# Substitutions in a minibinder against a phage tail fiber adhesin

The target is a tail fiber adhesin, or possibly one domain of it, from an unclassified Ounavirinae bacteriophage.

Target sequence: MAIGSGWVGSSAVSETGQRWMSAARTTVRLSASGWMSELIGKSKADAIMTVGKYTNGALTALGYIAGGQTATGSLTGTIGGYRVDNLSTATLGGQYPAATMVLSTMPNKNWVLNIDGTNFTFTPTFSSGKLYQYDCTNPTGLINLLNPRVGKQIPILVVS

The binding site is a surface of strands and neighboring loops, where hydrophobic side chains mix with polar ones. Against it sits a 63-residue minibinder with three helices.

Starting binder: MKHTPEEAAILLTAAINAIFLSGDPELRREGIAFLKEFIADPEYYGATPEQLEVAKELLRLAQ

The binder's first helix supplies most of the starting contacts, running from target Thr125 and Phe126 to target Leu59 and Ile65. The following loop and second helix meet target Lys130, and the third helix reaches target Asn56, Leu92 and Tyr96.

Every structure here, and every verdict on whether binding rises, falls or holds, comes from computation rather than measurement. Each mutant is built on and compared with the template, the best design so far. Substitutions are always in the binder.

## Phe20→Tyr/Leu58→Lys

Q: If the binder carries Phe20→Tyr/Leu58→Lys, is it predicted to bind more strongly?

A: No, predicted binding weakens sharply. In the template, binder Phe20 rests on target Leu59 and makes a backbone hydrogen bond with target Thr70, while binder Leu58 grazes target Leu92. Both substitutions add polarity near hydrophobic side chains, but the mutant has no reliable pose to show which one matters.

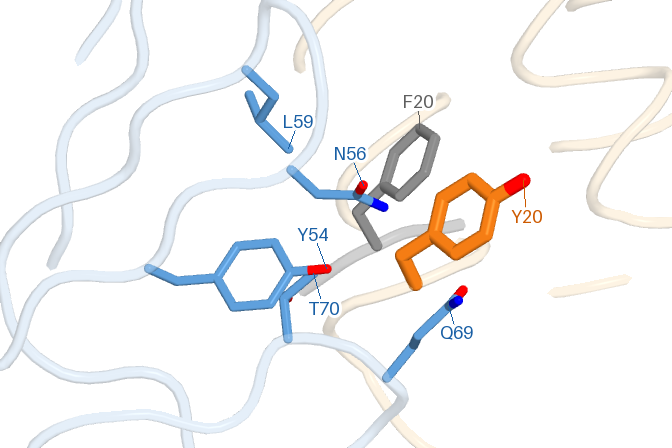
Phe20→Tyr near target Asn56, Leu59 and Thr70, with the old side chain gray, the new one orange and target residues blue. In every panel, a dashed line is a polar contact in that particular model; some don't hold up in repeat predictions, and the text doesn't count them.

## Glu26→Asp/Leu58→Phe

Q: What is the predicted net effect of Glu26→Asp/Leu58→Phe on binding?

A: A large predicted loss. Binder Glu26 forms a salt bridge with target Lys130, and aspartate keeps the charge with less reach. Phenylalanine adds bulk where binder Leu58 brushes target Leu92. Either could be costly, but the complex cannot be modelled with confidence.

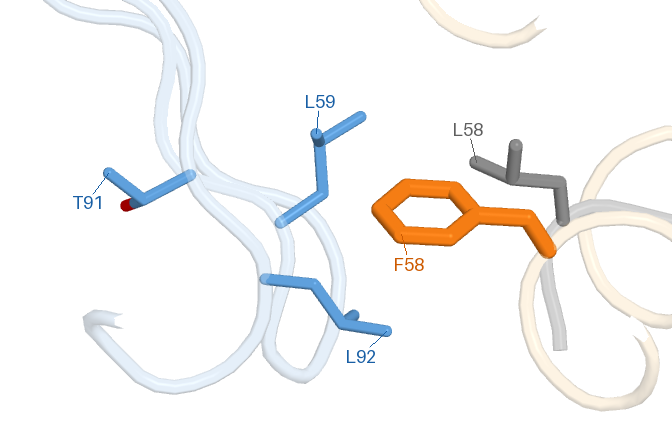
Leu58→Phe beside target Leu59, Thr91 and Leu92.

## Leu21→Gly/Leu27→Ala

Q: Does Leu21→Gly/Leu27→Ala leave predicted affinity intact?

A: No, predicted affinity drops steeply. Binder Leu21 lies against target Ile65 and Asn86, and binder Leu27 against target Lys130. The mutant has no dependable pose, plausibly because it strips away packing surface at both places, and glycine also tends to loosen helices.

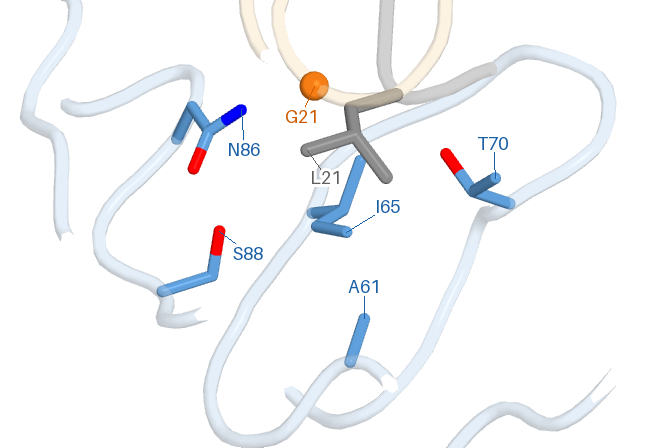
Leu21→Gly near target Ala61, Ile65 and Asn86.

## Ile19→Arg/Leu21→Phe

Q: With Ile19→Arg/Leu21→Phe, is binding expected to get stronger?

A: No, it is expected to be much weaker. Binder Ile19 has no lasting contact with the target, though a charge there might disturb the binder's own packing. Phenylalanine enlarges the side chain facing target Ile65 and Asn86. The mutant's placement is too uncertain to separate these effects.

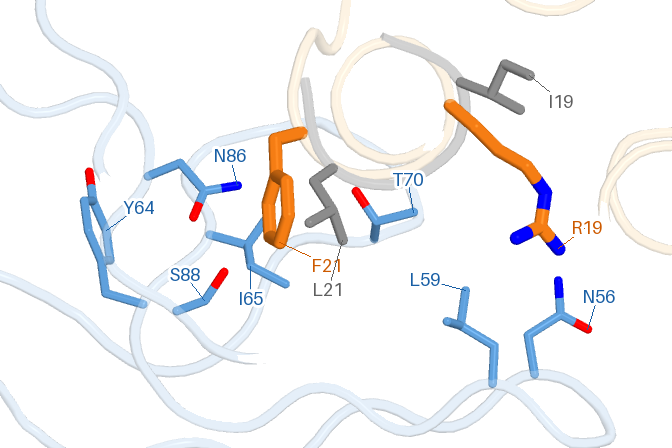
Ile19→Arg/Leu21→Phe laid onto the template's pose, near target Leu59, Ile65 and Asn86.

## Leu11→Arg

Q: What does Leu11→Arg do to predicted binding overall?

A: It gives a large predicted gain, and this mutant becomes the template. Binder Leu11 leans on target Phe126, whereas the arginine lies against target Trp7 and hydrogen bonds to the backbone of target Trp7 and Gly9. Its long side chain, tipped with hydrogen bond donors, seems suited to reaching that backbone.

The pose also shifts. Binder Thr13 now meets target Ala98, and binder Ile16 meets target Leu59 and Ala90, so some of the benefit may come from reseating the helix.

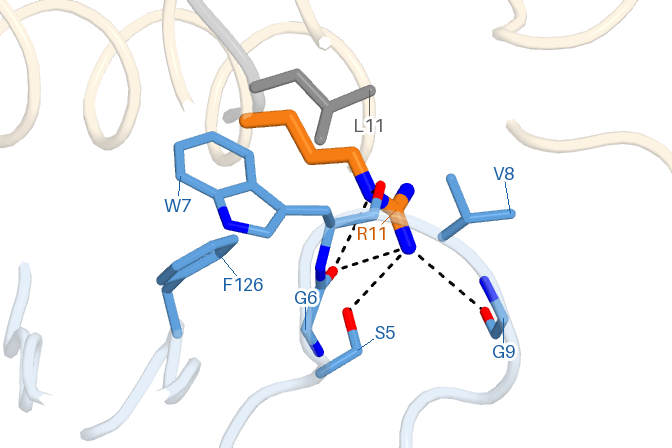
Leu11→Arg with target Trp7, Gly9 and Phe126.

## Ser22→Tyr

Q: Is predicted affinity preserved with Ser22→Tyr?

A: No, predicted affinity falls a long way. Binder Ser22 only skims target Gly67 and Gly68. The tyrosine hydrogen bonds to target Asp85 and packs against it and target Val102 and Lys130, but binder Ile16 loses target Ala90. Making room for the ring may unsettle the helix, costing more than the new contacts return.

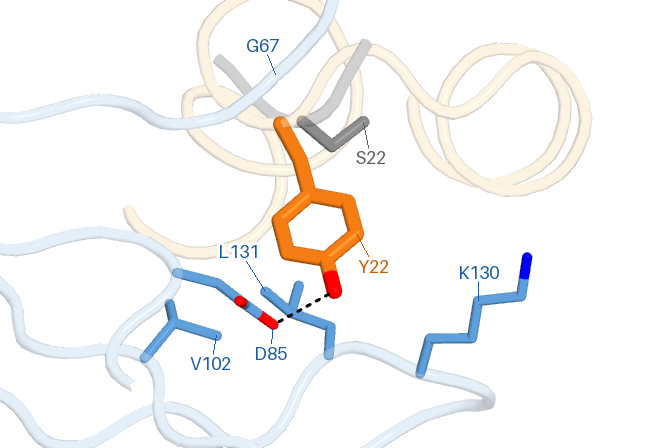
Ser22→Tyr among target Gly67, Asp85, Val102 and Lys130.

## Ala18→Val/Phe20→Tyr

Q: If the binder carries Ala18→Val/Phe20→Tyr, does predicted binding strengthen?

A: No, predicted binding weakens greatly. Binder Ala18 touches target Trp7, but the valine meets target Tyr132 in a different pose. Binder Tyr20 keeps the phenylalanine's contacts with target Leu59 and Thr70 and adds target Gln69. The bulkier, branched valine may be displacing the helix, though this pair cannot establish that.

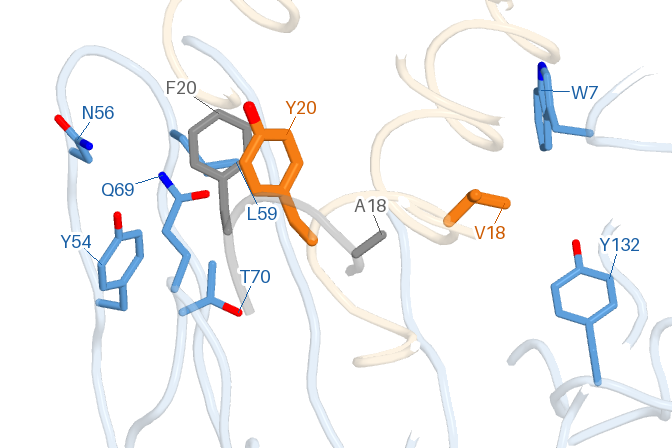
Ala18→Val/Phe20→Tyr with target Trp7, Leu59, Gln69, Thr70 and Tyr132.

## Leu58→Met

Q: What net change in binding is predicted for Leu58→Met?

A: A large predicted loss. In this template binder Leu58 sits against target Leu92, and with methionine no convincing pose emerges. That contact hardly explains so severe a result from a conservative swap. All three replacements tried here accompany heavy losses, so leucine's shape may help hold the binder's helices in place.

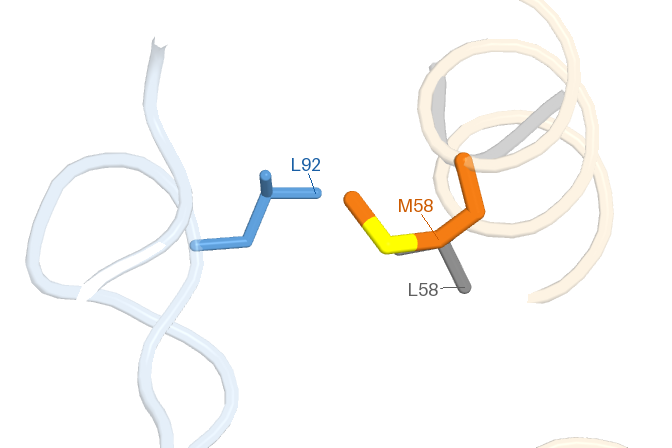
Leu58→Met next to target Leu92.

## Ala9→Ser/Leu21→Phe

Q: Does Ala9→Ser/Leu21→Phe leave predicted affinity unchanged?

A: No, predicted affinity increases, and both substitutions enter the template. Neither alanine nor serine at binder position 9 holds a steady contact here. Binder Phe21 keeps the leucine's packing on target Tyr54 and Ile65, adds target Ala61, and forms a backbone-to-backbone hydrogen bond with target Gly67.

The ring plausibly fills this hydrophobic patch better, although it is not tested alone. Its earlier loss came alongside Ile19→Arg and on a different template.

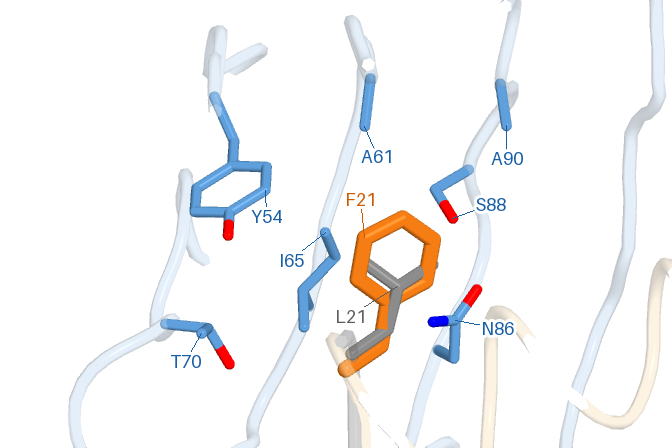
Leu21→Phe against target Tyr54, Ala61 and Ile65.

## Glu6→Arg/Thr13→Asp

Q: Would Glu6→Arg/Thr13→Asp make predicted binding stronger?

A: Yes, predicted binding strengthens, and the pair is carried forward. Binder Glu6 has no persistent contact, and the arginine only brushes target Thr123 and Thr125. Binder Thr13 lightly touches target Ala98, Thr100, Gln133 and Asp135. The aspartate packs against target Thr100 and hydrogen bonds to target Tyr96 through both side chain and backbone.

Binder Ile10 and Ala14 also gain backbone hydrogen bonds with target Gln133, and binder Ile16 trades target Leu59 for Tyr96. This polar network may outweigh the like charge of nearby target Asp135, but neither substitution can take sole credit.

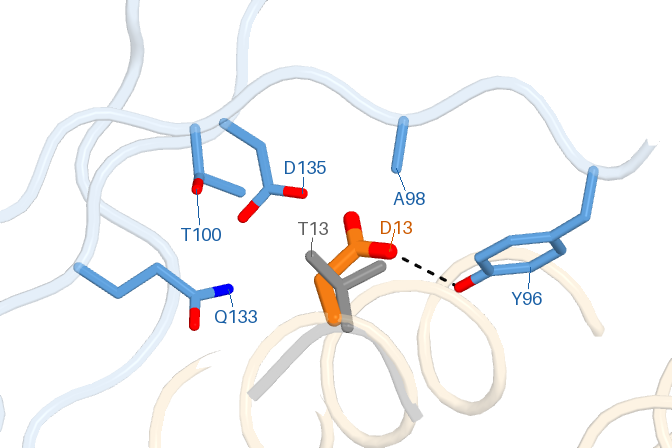
Thr13→Asp with target Tyr96, Thr100, Gln133 and Asp135.

## Val54→Phe

Q: What is the predicted net effect of altering the template with Val54→Phe?

A: Essentially no predicted effect, so the template stands. Binder Val54 contacts target Leu92 and Tyr96, and phenylalanine keeps both while adding target Gln95. Binder Leu58 regains packing on target Leu92, but a backbone hydrogen bond that the template now makes from binder Ser9 to target Tyr96 disappears. The gains and loss may cancel.

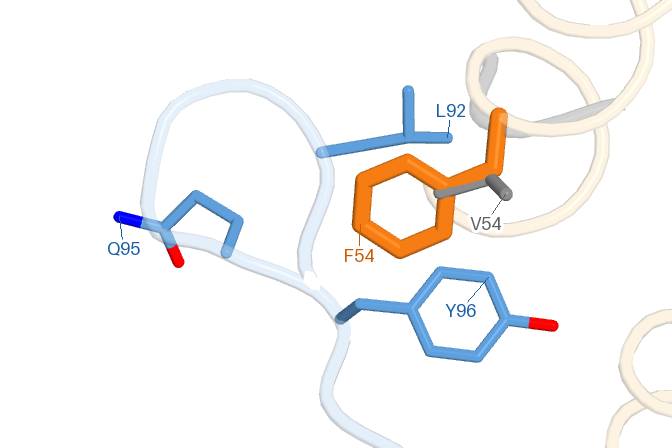
Val54→Phe beside target Leu92, Gln95 and Tyr96.

## Leu12→Trp/Phe21→Met

Q: Does predicted affinity stay intact with Leu12→Trp/Phe21→Met?

A: No, predicted affinity drops heavily. Binder Leu12 rests on target Tyr96, but tryptophan finds no stable contact. Binder Met21 keeps target Ile65 while giving up target Tyr54, Ala61 and Gly67.

Backbone hydrogen bonds also vanish from binder Ser9 and Asp13 to target Tyr96, and from binder Ile10 to target Gln133. New contacts from binder Asn17 to target Asn86 and binder Phe20 to target Gln69 apparently cannot compensate.

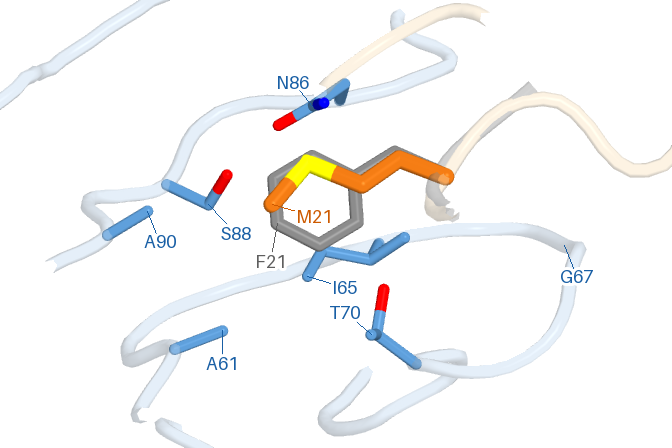
Phe21→Met near target Ala61, Ile65 and Gly67, with the old binder laid onto the new pose.

## Leu12→Tyr/Ala18→Leu

Q: If the binder carries Leu12→Tyr/Ala18→Leu, is stronger binding expected?

A: No, much weaker binding is expected. Binder Tyr12 loses the leucine's hold on target Tyr96. Binder Leu18 packs against target Phe126 and Leu131, where alanine only grazes the latter, and binder Glu50 picks up target Tyr96.

Yet the same backbone hydrogen bonds from binder Ser9, Ile10 and Asp13 break again. An aromatic at position 12 is the common suspect, although both mutants that enlarge position 18 also fare badly.

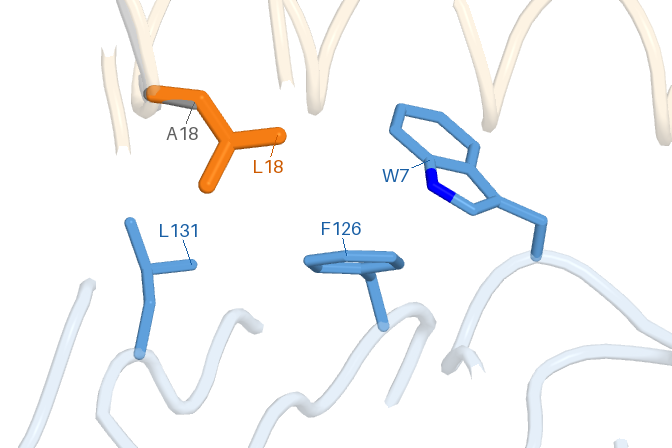
Ala18→Leu near target Trp7, Phe126 and Leu131, with the old binder laid onto the new pose.

## Glu57→Arg

Q: On balance, how does Glu57→Arg affect predicted binding?

A: Predicted binding barely changes, and the template is kept. Glutamate and arginine both lie against target Leu92. The contact probably uses the nonpolar stretch of either side chain, leaving the charge unimportant.

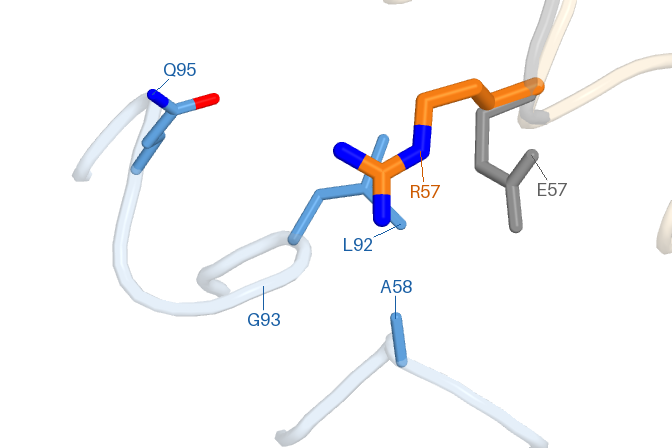
Glu57→Arg near target Ala58, Leu92 and Gln95.

## Ala14→Asp

Q: Does Ala14→Asp leave the binder's predicted affinity intact?

A: No, predicted affinity falls sharply. Binder Ala14 nestles against target Phe126 and makes a backbone hydrogen bond with target Gln133, while the aspartate touches target Ser127 instead. Binder Ile10 loses its bond to target Gln133, binder Phe21 its bond to target Gly67, and binder Asp24 its salt bridge with target Lys130.

Binder Asn17, Glu30 and Leu58 gain contacts with target Asn86, Lys130 and Leu92, respectively. Even so, a larger, charged group seems to fit poorly in this close, nonpolar spot.

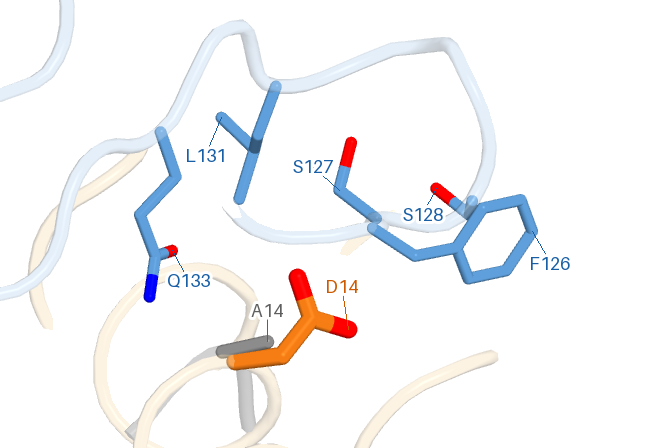
Ala14→Asp among target Phe126, Ser127 and Gln133.

## Phe20→Tyr

Q: If the binder carries Phe20→Tyr alone, does predicted binding get stronger?

A: No, predicted binding stays about the same, and the template remains. Tyrosine keeps the packing on target Leu59 and the backbone hydrogen bond with target Thr70, while binder Leu58 settles against target Leu92. The hydroxyl appears tolerated, which points to Leu58→Lys and Ala18→Val in the earlier losses, although those used other templates.

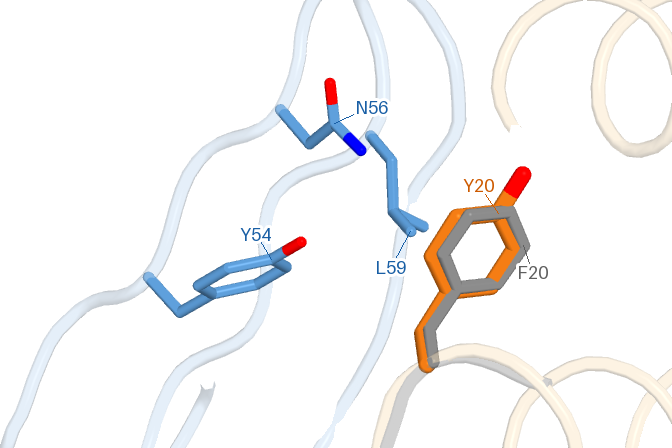
Phe20→Tyr near target Tyr54, Asn56 and Leu59.

## The best design

The best design carries Glu6→Arg/Ala9→Ser/Leu11→Arg/Thr13→Asp/Leu21→Phe. It is predicted to bind far better than the starting binder, with a confidently modelled interface.

Final binder: MKHTPREASIRLDAAINAIFFSGDPELRREGIAFLKEFIADPEYYGATPEQLEVAKELLRLAQ

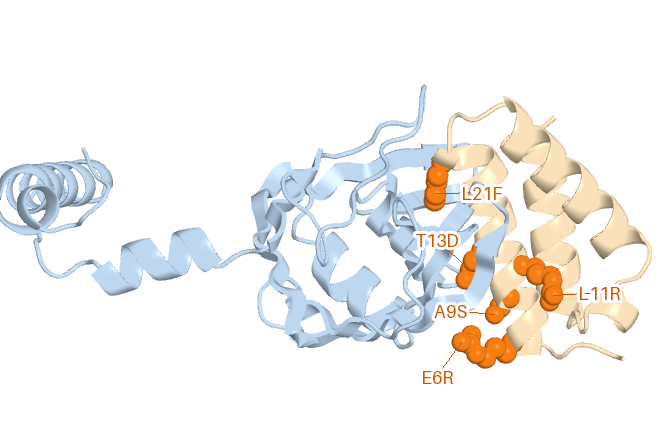
The whole final complex, with the target pale blue, the binder pale orange and side chains that differ from the start as orange spheres.

## What this target wants

The predictions favor a closely seated first helix. On the binder, Ser9 and Asp13 hydrogen bond to target Tyr96, the backbones of Ile10 and Ala14 to target Gln133, and Asn17 to target Thr100 and Gln133. Binder Arg11 brings the largest predicted step forward, though its contacts with target Trp7 and Gly9 are not steady in the final model.

Hydrophobic packing surrounds these bonds. The favored binder has leucine at 12 and isoleucine at 16 against target Tyr96, phenylalanine or tyrosine at 20 against target Leu59, and phenylalanine at 21 against target Tyr54, Ala61 and Ile65. Binder Asp24, Glu26 and Leu27 gather around target Lys130. Near target Leu92, binder position 54 accepts valine or phenylalanine, and position 57 accepts either charge.

The predictions argue against aspartate at binder position 14, tyrosine at 22 and replacing Leu58. Less certainly, since the evidence comes from paired substitutions, they disfavor aromatics at 12, added bulk at 18, arginine at 19 and trimming positions 21 and 27. New contacts are worth little in these models when they disturb the seating of the first helix.